The binder covers a surface on an outer membrane protein from Hymenobacter where the edge of a β-sheet lies beside helices. The sheet edge offers backbone hydrogen bonds, while the helices present hydrophobic side chains bordered by charged ones. All structures here are computed, as is every verdict on binding; none was measured.

Target: MAEVLALLRQNPQLRLAVQGHTDNVGTAARNQQLSDDRASAVVTELTQAGIAAGRLQTAGFGQTKPLADNSTEEGRAKNRRVELVKL

Starting minibinder, 66 residues: FSHRMTFDEAGYAEMYRIAIENRMSREQFREFFRIFLAATGEKAGKSEAEVEAAFERAWARLKRLQ

Predicted structure:
């Protein structure tokens, strides 16, 4: 995994979607809010490190887009994530 | 950069590996660590002093891994 700030600094045209996700533990409404908050916190850190806010979009997906099996703790840990996706 | 990069709770070992591979300075690692802390949700509810303390522990661990 490449270092994200170096990539953004070296590639000034790069724009990213910052996408928050959760496992399925808790309510869907709570997980939506948590995923929104994670995405926003990551954008805050990126902008504090000097990345222009116009290069970044946020979205929270709550528990709706699992990458792994929520029935195991290993899978839930993989689902509790933020993805940075090239726009 | 292909098209996707993932930060998850299982990814802290990977965080340290990247920091070592890139020979990050203390300040480069501070920025990088704070992104991971935000991505895992662990920054929520922490004062700036608590975030700094977490960073100091992570920095000490990074130095021991080298």

The binder's strand pairs with the target's edge strand around Val82 and Leu84. Its second helix rests on target Leu5, Ala41, Val42 and Leu46, and its first helix meets the target's N-terminus. Each round modifies the running best, initially this starting design.

## Round 1: Glu31Met

Binder Glu31, in the second helix, touches target Leu5 and forms a salt bridge with Arg9. With methionine, computed binding goes down sharply, and the substitution is discarded. Met31 contacts target Ala49 instead, while binder Met24 and Phe32 leave target Glu3. Losing the charge pair is a likely cause.

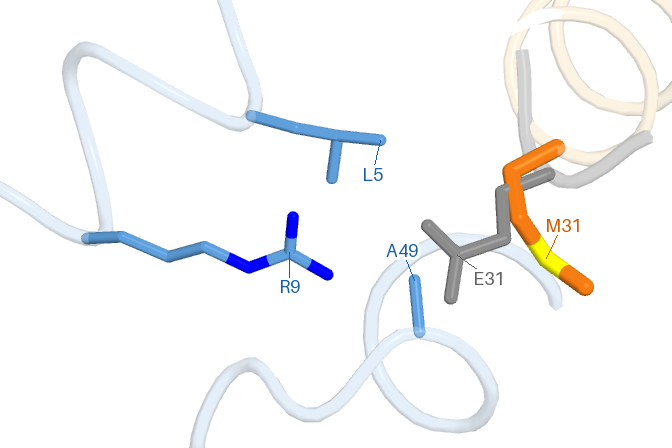
Glu31Met near target Leu5, Arg9 and Ala49, with the old side chain gray, the new one orange and target residues blue. In every panel, a dashed line is a polar contact in that particular model; the text follows the consensus of the predictions, so the two can differ.

## Round 2: Ala10Gly and Ile18Thr

Binder loop residue Ala10 has no stable target contact; Ile18, in the first helix, lies against target Met1 and Glu3. The pair ranks higher and becomes the running best. Thr18 keeps those contacts, and Gly10 grazes target Ala77. Glycine may relax the loop, or threonine may suit the polar surroundings, but their effects cannot be separated.

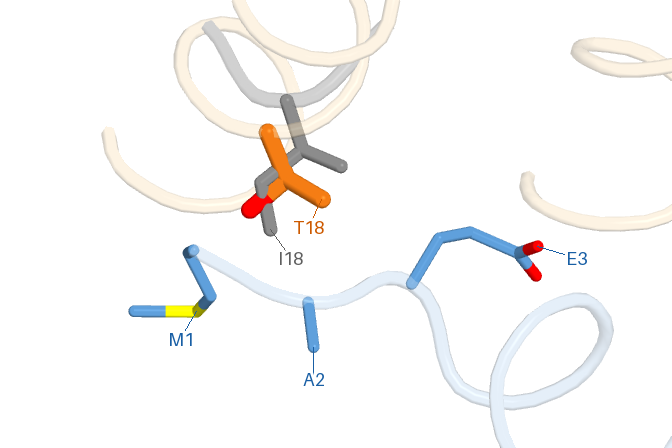
Ile18Thr beside target Met1, Ala2 and Glu3.

## Round 3: Phe7Leu and Glu14Gln

In the binder's strand, Phe7 touches target Leu84 and bonds backbone to backbone with Val82. Binder Glu14, in the first helix, meets target Met1. Computed binding holds steady, so neither substitution is kept. These contacts all persist, suggesting that leucine can stand in for the aromatic ring.

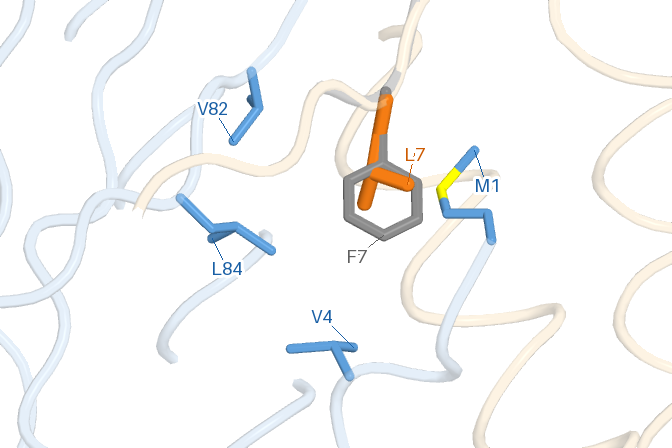
Phe7Leu among target Met1, Val4, Val82 and Leu84.

## Round 4: Asp8Ser

Asp8 ends the binder's strand, against target Lys78 and Arg81. Serine makes the design more likely to bind, by the model, and is carried forward. It touches the same residues, so the contacts do not explain the gain. Notice that an acid is not automatically the best choice beside basic residues.

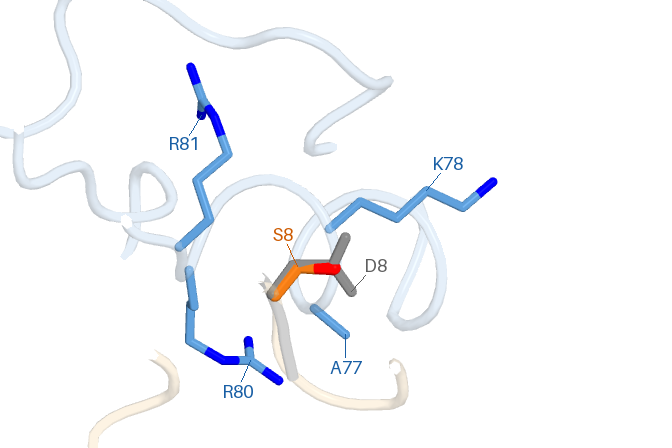
Asp8Ser with target Ala77, Lys78, Arg80 and Arg81.

## Round 5: Gln28Arg

Gln28, in the binder's second helix, makes no lasting contact with the target. The arginine variant ranks about level with the running best and is set aside. Arg28 does form a salt bridge with target Glu3, but the cost of desolvating and ordering a long side chain may cancel the benefit.

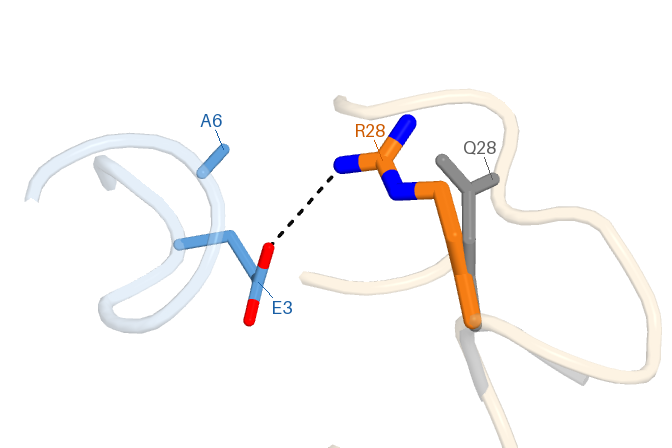
Gln28Arg near target Glu3 and Ala6.

## Round 6: Tyr12Arg and Phe55Val

Neither Tyr12, in the binder's first helix, nor Phe55, in its third, steadily touches the target. Computed binding goes up, and both substitutions join the running best. The new residues also stay off the interface, but binder Phe7 now reaches target Val4, and binder Gly10 gains a backbone hydrogen bond with target Ala77. Either substitution, or both, may act indirectly by adjusting how the binder sits.

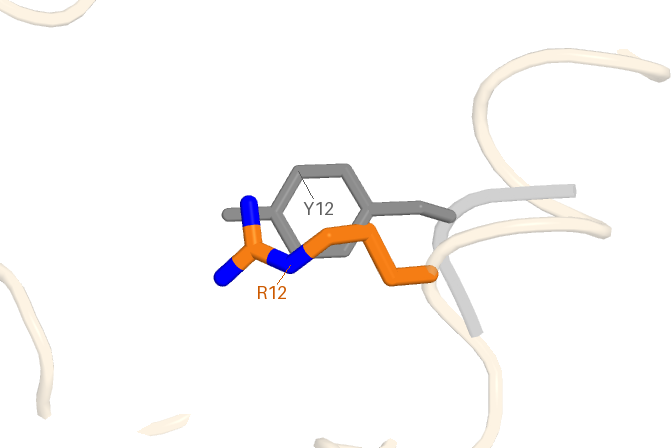
Tyr12Arg, with no target residue near enough to draw.

## Round 7: Phe1Leu

At the binder's N-terminus, Phe1 nestles against target Leu7, Leu16 and Lys86. Leucine leaves the ranking essentially unchanged and is not adopted. It contacts target Leu14 instead, apparently trading one hydrophobic resting place for another.

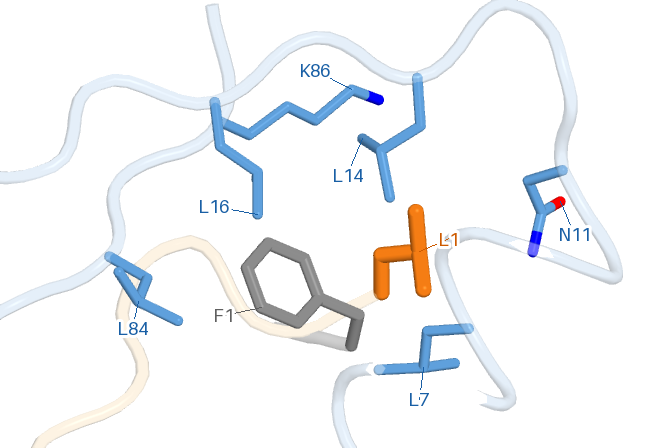
Phe1Leu amid target Leu7, Leu14, Leu16 and Lys86.

## Round 8: Phe32Thr and Thr40Tyr

Both sites are in the binder's second helix: Phe32 leans on target Glu3, and Thr40 brushes target Arg38. This design ranks far lower and is dropped. Thr32 hydrogen-bonds to Glu3 and Tyr40 still only brushes Arg38, while binder Ser8 loses target Arg81 and binder Glu9 loses target Ala77. Removing one large ring or adding another may disturb the helix's packing.

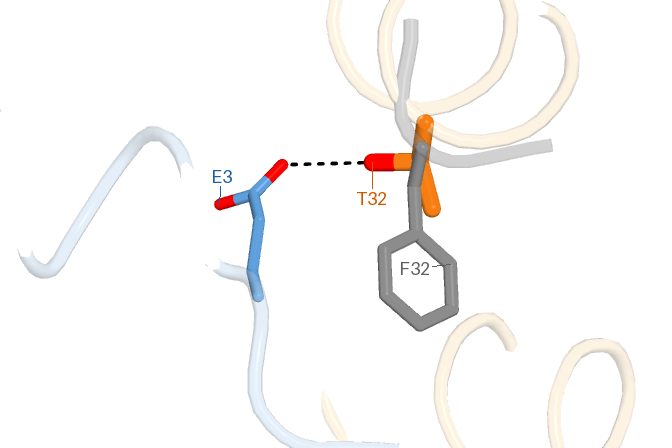
Phe32Thr next to target Glu3.

## Round 9: Glu9Asp and Arg34Thr

Binder loop residue Glu9 makes backbone hydrogen bonds with target Ala77 and Arg80, plus a salt bridge with Arg80. Binder Arg34, in the second helix, pairs with the charge of target Glu45. By the model, the variant is less likely to bind, so the running best stands. Asp9 preserves the loop's interactions, whereas Thr34 touches Glu45 without a salt bridge. That loss is the likelier cause, though it is not tested alone.

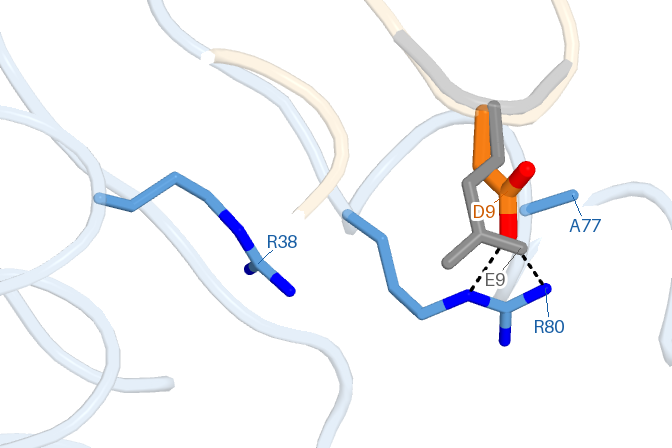
Glu9Asp with target Arg38, Ala77 and Arg80.

## Round 10: Glu9Ser

Binder Glu9, with its backbone bonds and its salt bridge to target Arg80, now changes alone. Computed binding is about the same, and glutamate stays. Ser9 retains the backbone bonds and replaces the salt bridge with a hydrogen bond, suggesting that the charge here is dispensable.

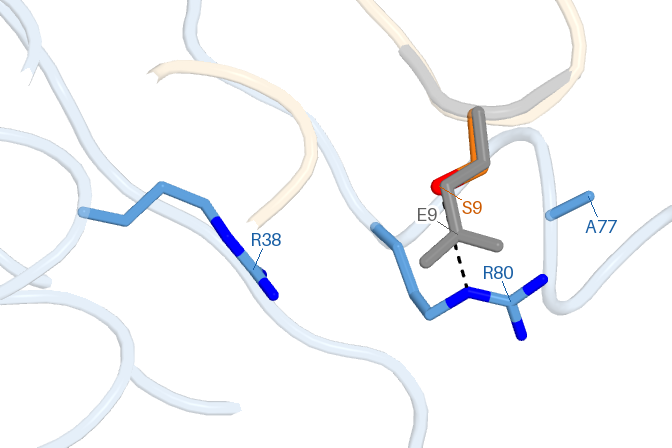
Glu9Ser near target Arg38, Ala77 and Arg80.

## Round 11: Phe7Ala and Glu9Lys

Binder Phe7 contacts target Val4, Val82 and Leu84, while binder Glu9 holds target Ala77 and Arg80. The design ranks roughly even and is not kept. Its pose, however, changes: Ala7 takes over the backbone bonds to Ala77 and Arg80, binder His3 replaces Met5 in pairing with Leu84, and Lys9 comes away. The strand appears to slide by two residues, preserving backbone pairing in a new register.

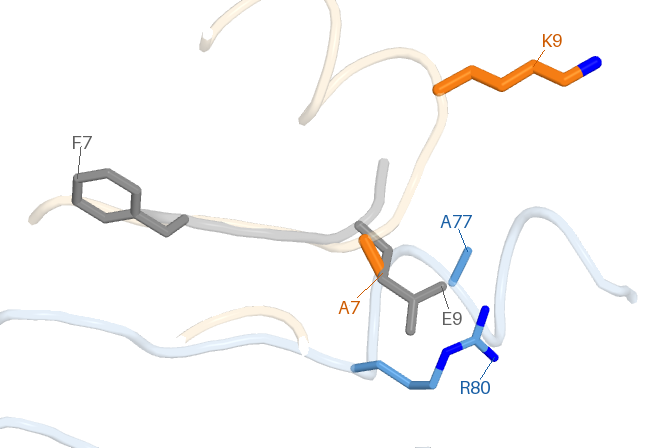
Phe7Ala and Glu9Lys with target Ala77 and Arg80, the old binder superimposed on the new pose.

## Round 12: Ser8Val

Binder Ser8 sits against target Lys78 and Arg81. With valine the design is about as likely to bind, by the model, and serine remains. Val8 only skims this patch. Binder Glu9 loses target Ala77 but gains a salt bridge with target Arg38, so the rearrangements may offset one another.

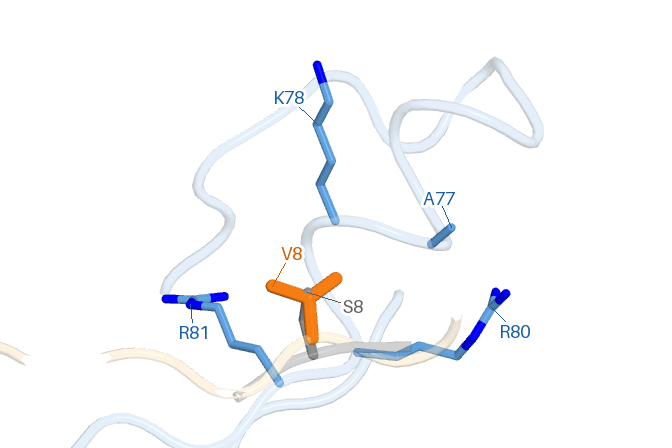
Ser8Val beside target Ala77, Lys78, Arg80 and Arg81.

## Round 13: Glu9Pro and Thr18Ile

Binder Glu9 bonds to the backbone of target Ala77 and Arg80, and binder Thr18 touches target Met1. Computed binding goes down, and both substitutions are rejected. Ile18 contacts Met1 and Glu3, but the backbone bonds from binder positions 9 and 10 disappear. Proline, rigid and lacking an amide hydrogen, plausibly disrupts the loop, although reversing part of round 2 may also contribute.

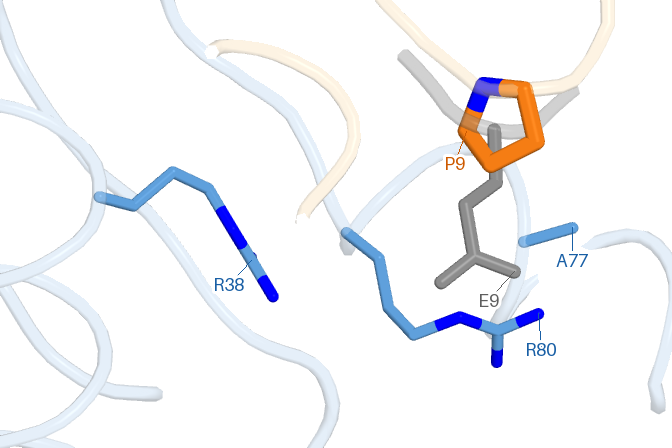
Glu9Pro alongside target Arg38, Ala77 and Arg80.

## Round 14: Glu31Asn and Lys43Glu

Binder Glu31 forms a salt bridge with target Arg9; Lys43, in the loop after the binder's second helix, forms one with target Glu45. The pair ranks lower and is discarded. Asn31 still touches target Leu5 and Glu43 grazes target Ala41, but both bridges are gone. Losing Arg9 would echo round 1, and repulsion from Glu45 could add to the cost.

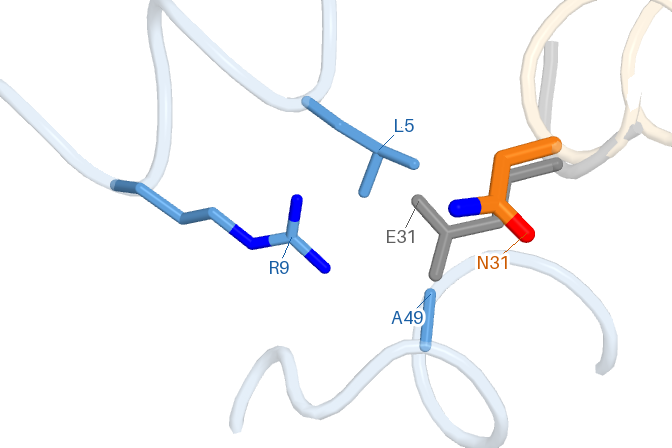
Glu31Asn with target Leu5, Arg9 and Ala49.

## Round 15: Glu9Ala

This substitution removes the carboxylate that binder Glu9 offers target Arg80. The ranking hardly moves, leaving the running best in place. Ala9 keeps the backbone bonds to target Ala77 and Arg80, further evidence that this position works mainly through its backbone.

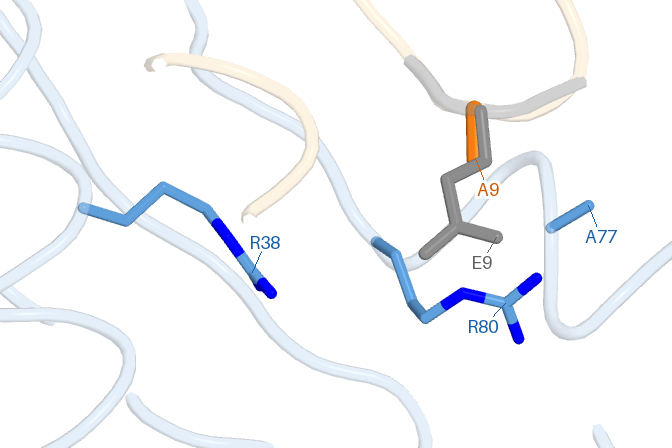
Glu9Ala beside target Arg38, Ala77 and Arg80.

## Round 16: Glu21Val and Lys43Ser

Glu21, in the binder's first helix, hydrogen-bonds to the backbone of target Met1, and binder Lys43 pairs with target Glu45. Computed binding is essentially preserved, and neither substitution is adopted. Both new residues lose steady contact with the target, so those interactions seem expendable. The decline in round 14 therefore probably reflects Asn31 or the introduced acid more than the missing lysine.

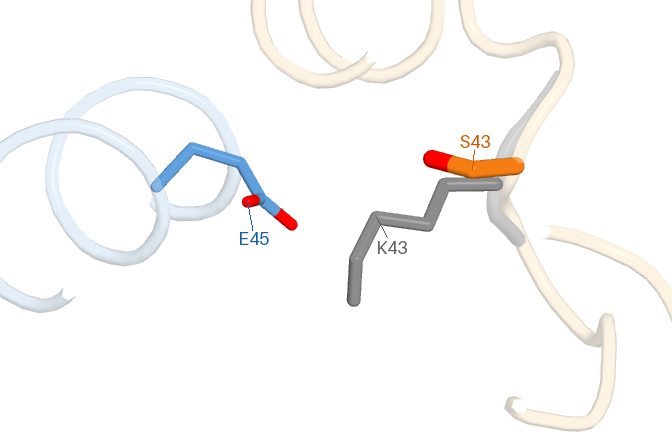
Lys43Ser near target Glu45.

## What this target wants from a binder

The overall best design comes from round 6. It carries Asp8Ser, Ala10Gly, Tyr12Arg, Ile18Thr and Phe55Val, and ranks far higher than the start.

Final design: FSHRMTFSEGGRAEMYRTAIENRMSREQFREFFRIFLAATGEKAGKSEAEVEAAVERAWARLKRLQ

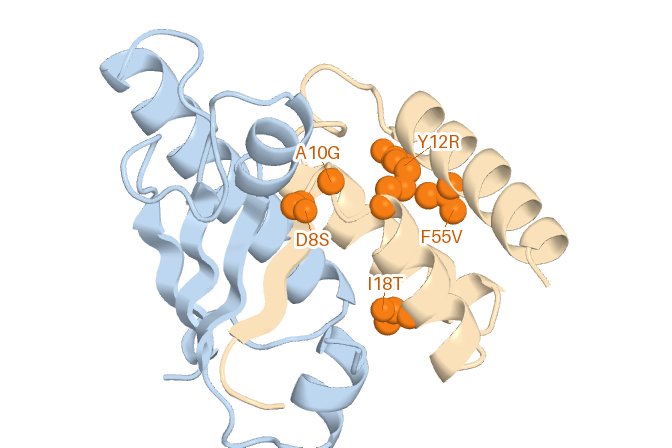
The final complex, with the target pale blue, the binder pale orange and the side chains that differ from the start as orange spheres.

The predictions favor a binder strand paired with the target's sheet edge, with backbone hydrogen bonds continuing to target Ala77 and Arg80. Binder positions 1 and 7 accept leucine as well as phenylalanine. Position 8 does better with neutral serine or valine than with aspartate, and position 9 tolerates serine or alanine. Gly10 with Thr18, and Arg12 with Val55, are supported only as pairs.

On the binder's second helix, Ile35, Ala38 and Ala39 cover hydrophobic target surface, though they are never varied. Around them, the predictions favor an acid at position 31 facing target Arg9 and, less certainly, a base at 34 facing target Glu45. They argue against uncharged residues at 31, against combining a small polar residue at 32 with a bulky one at 40, and probably against proline at 9, where the backbone needs to remain free to hydrogen-bond.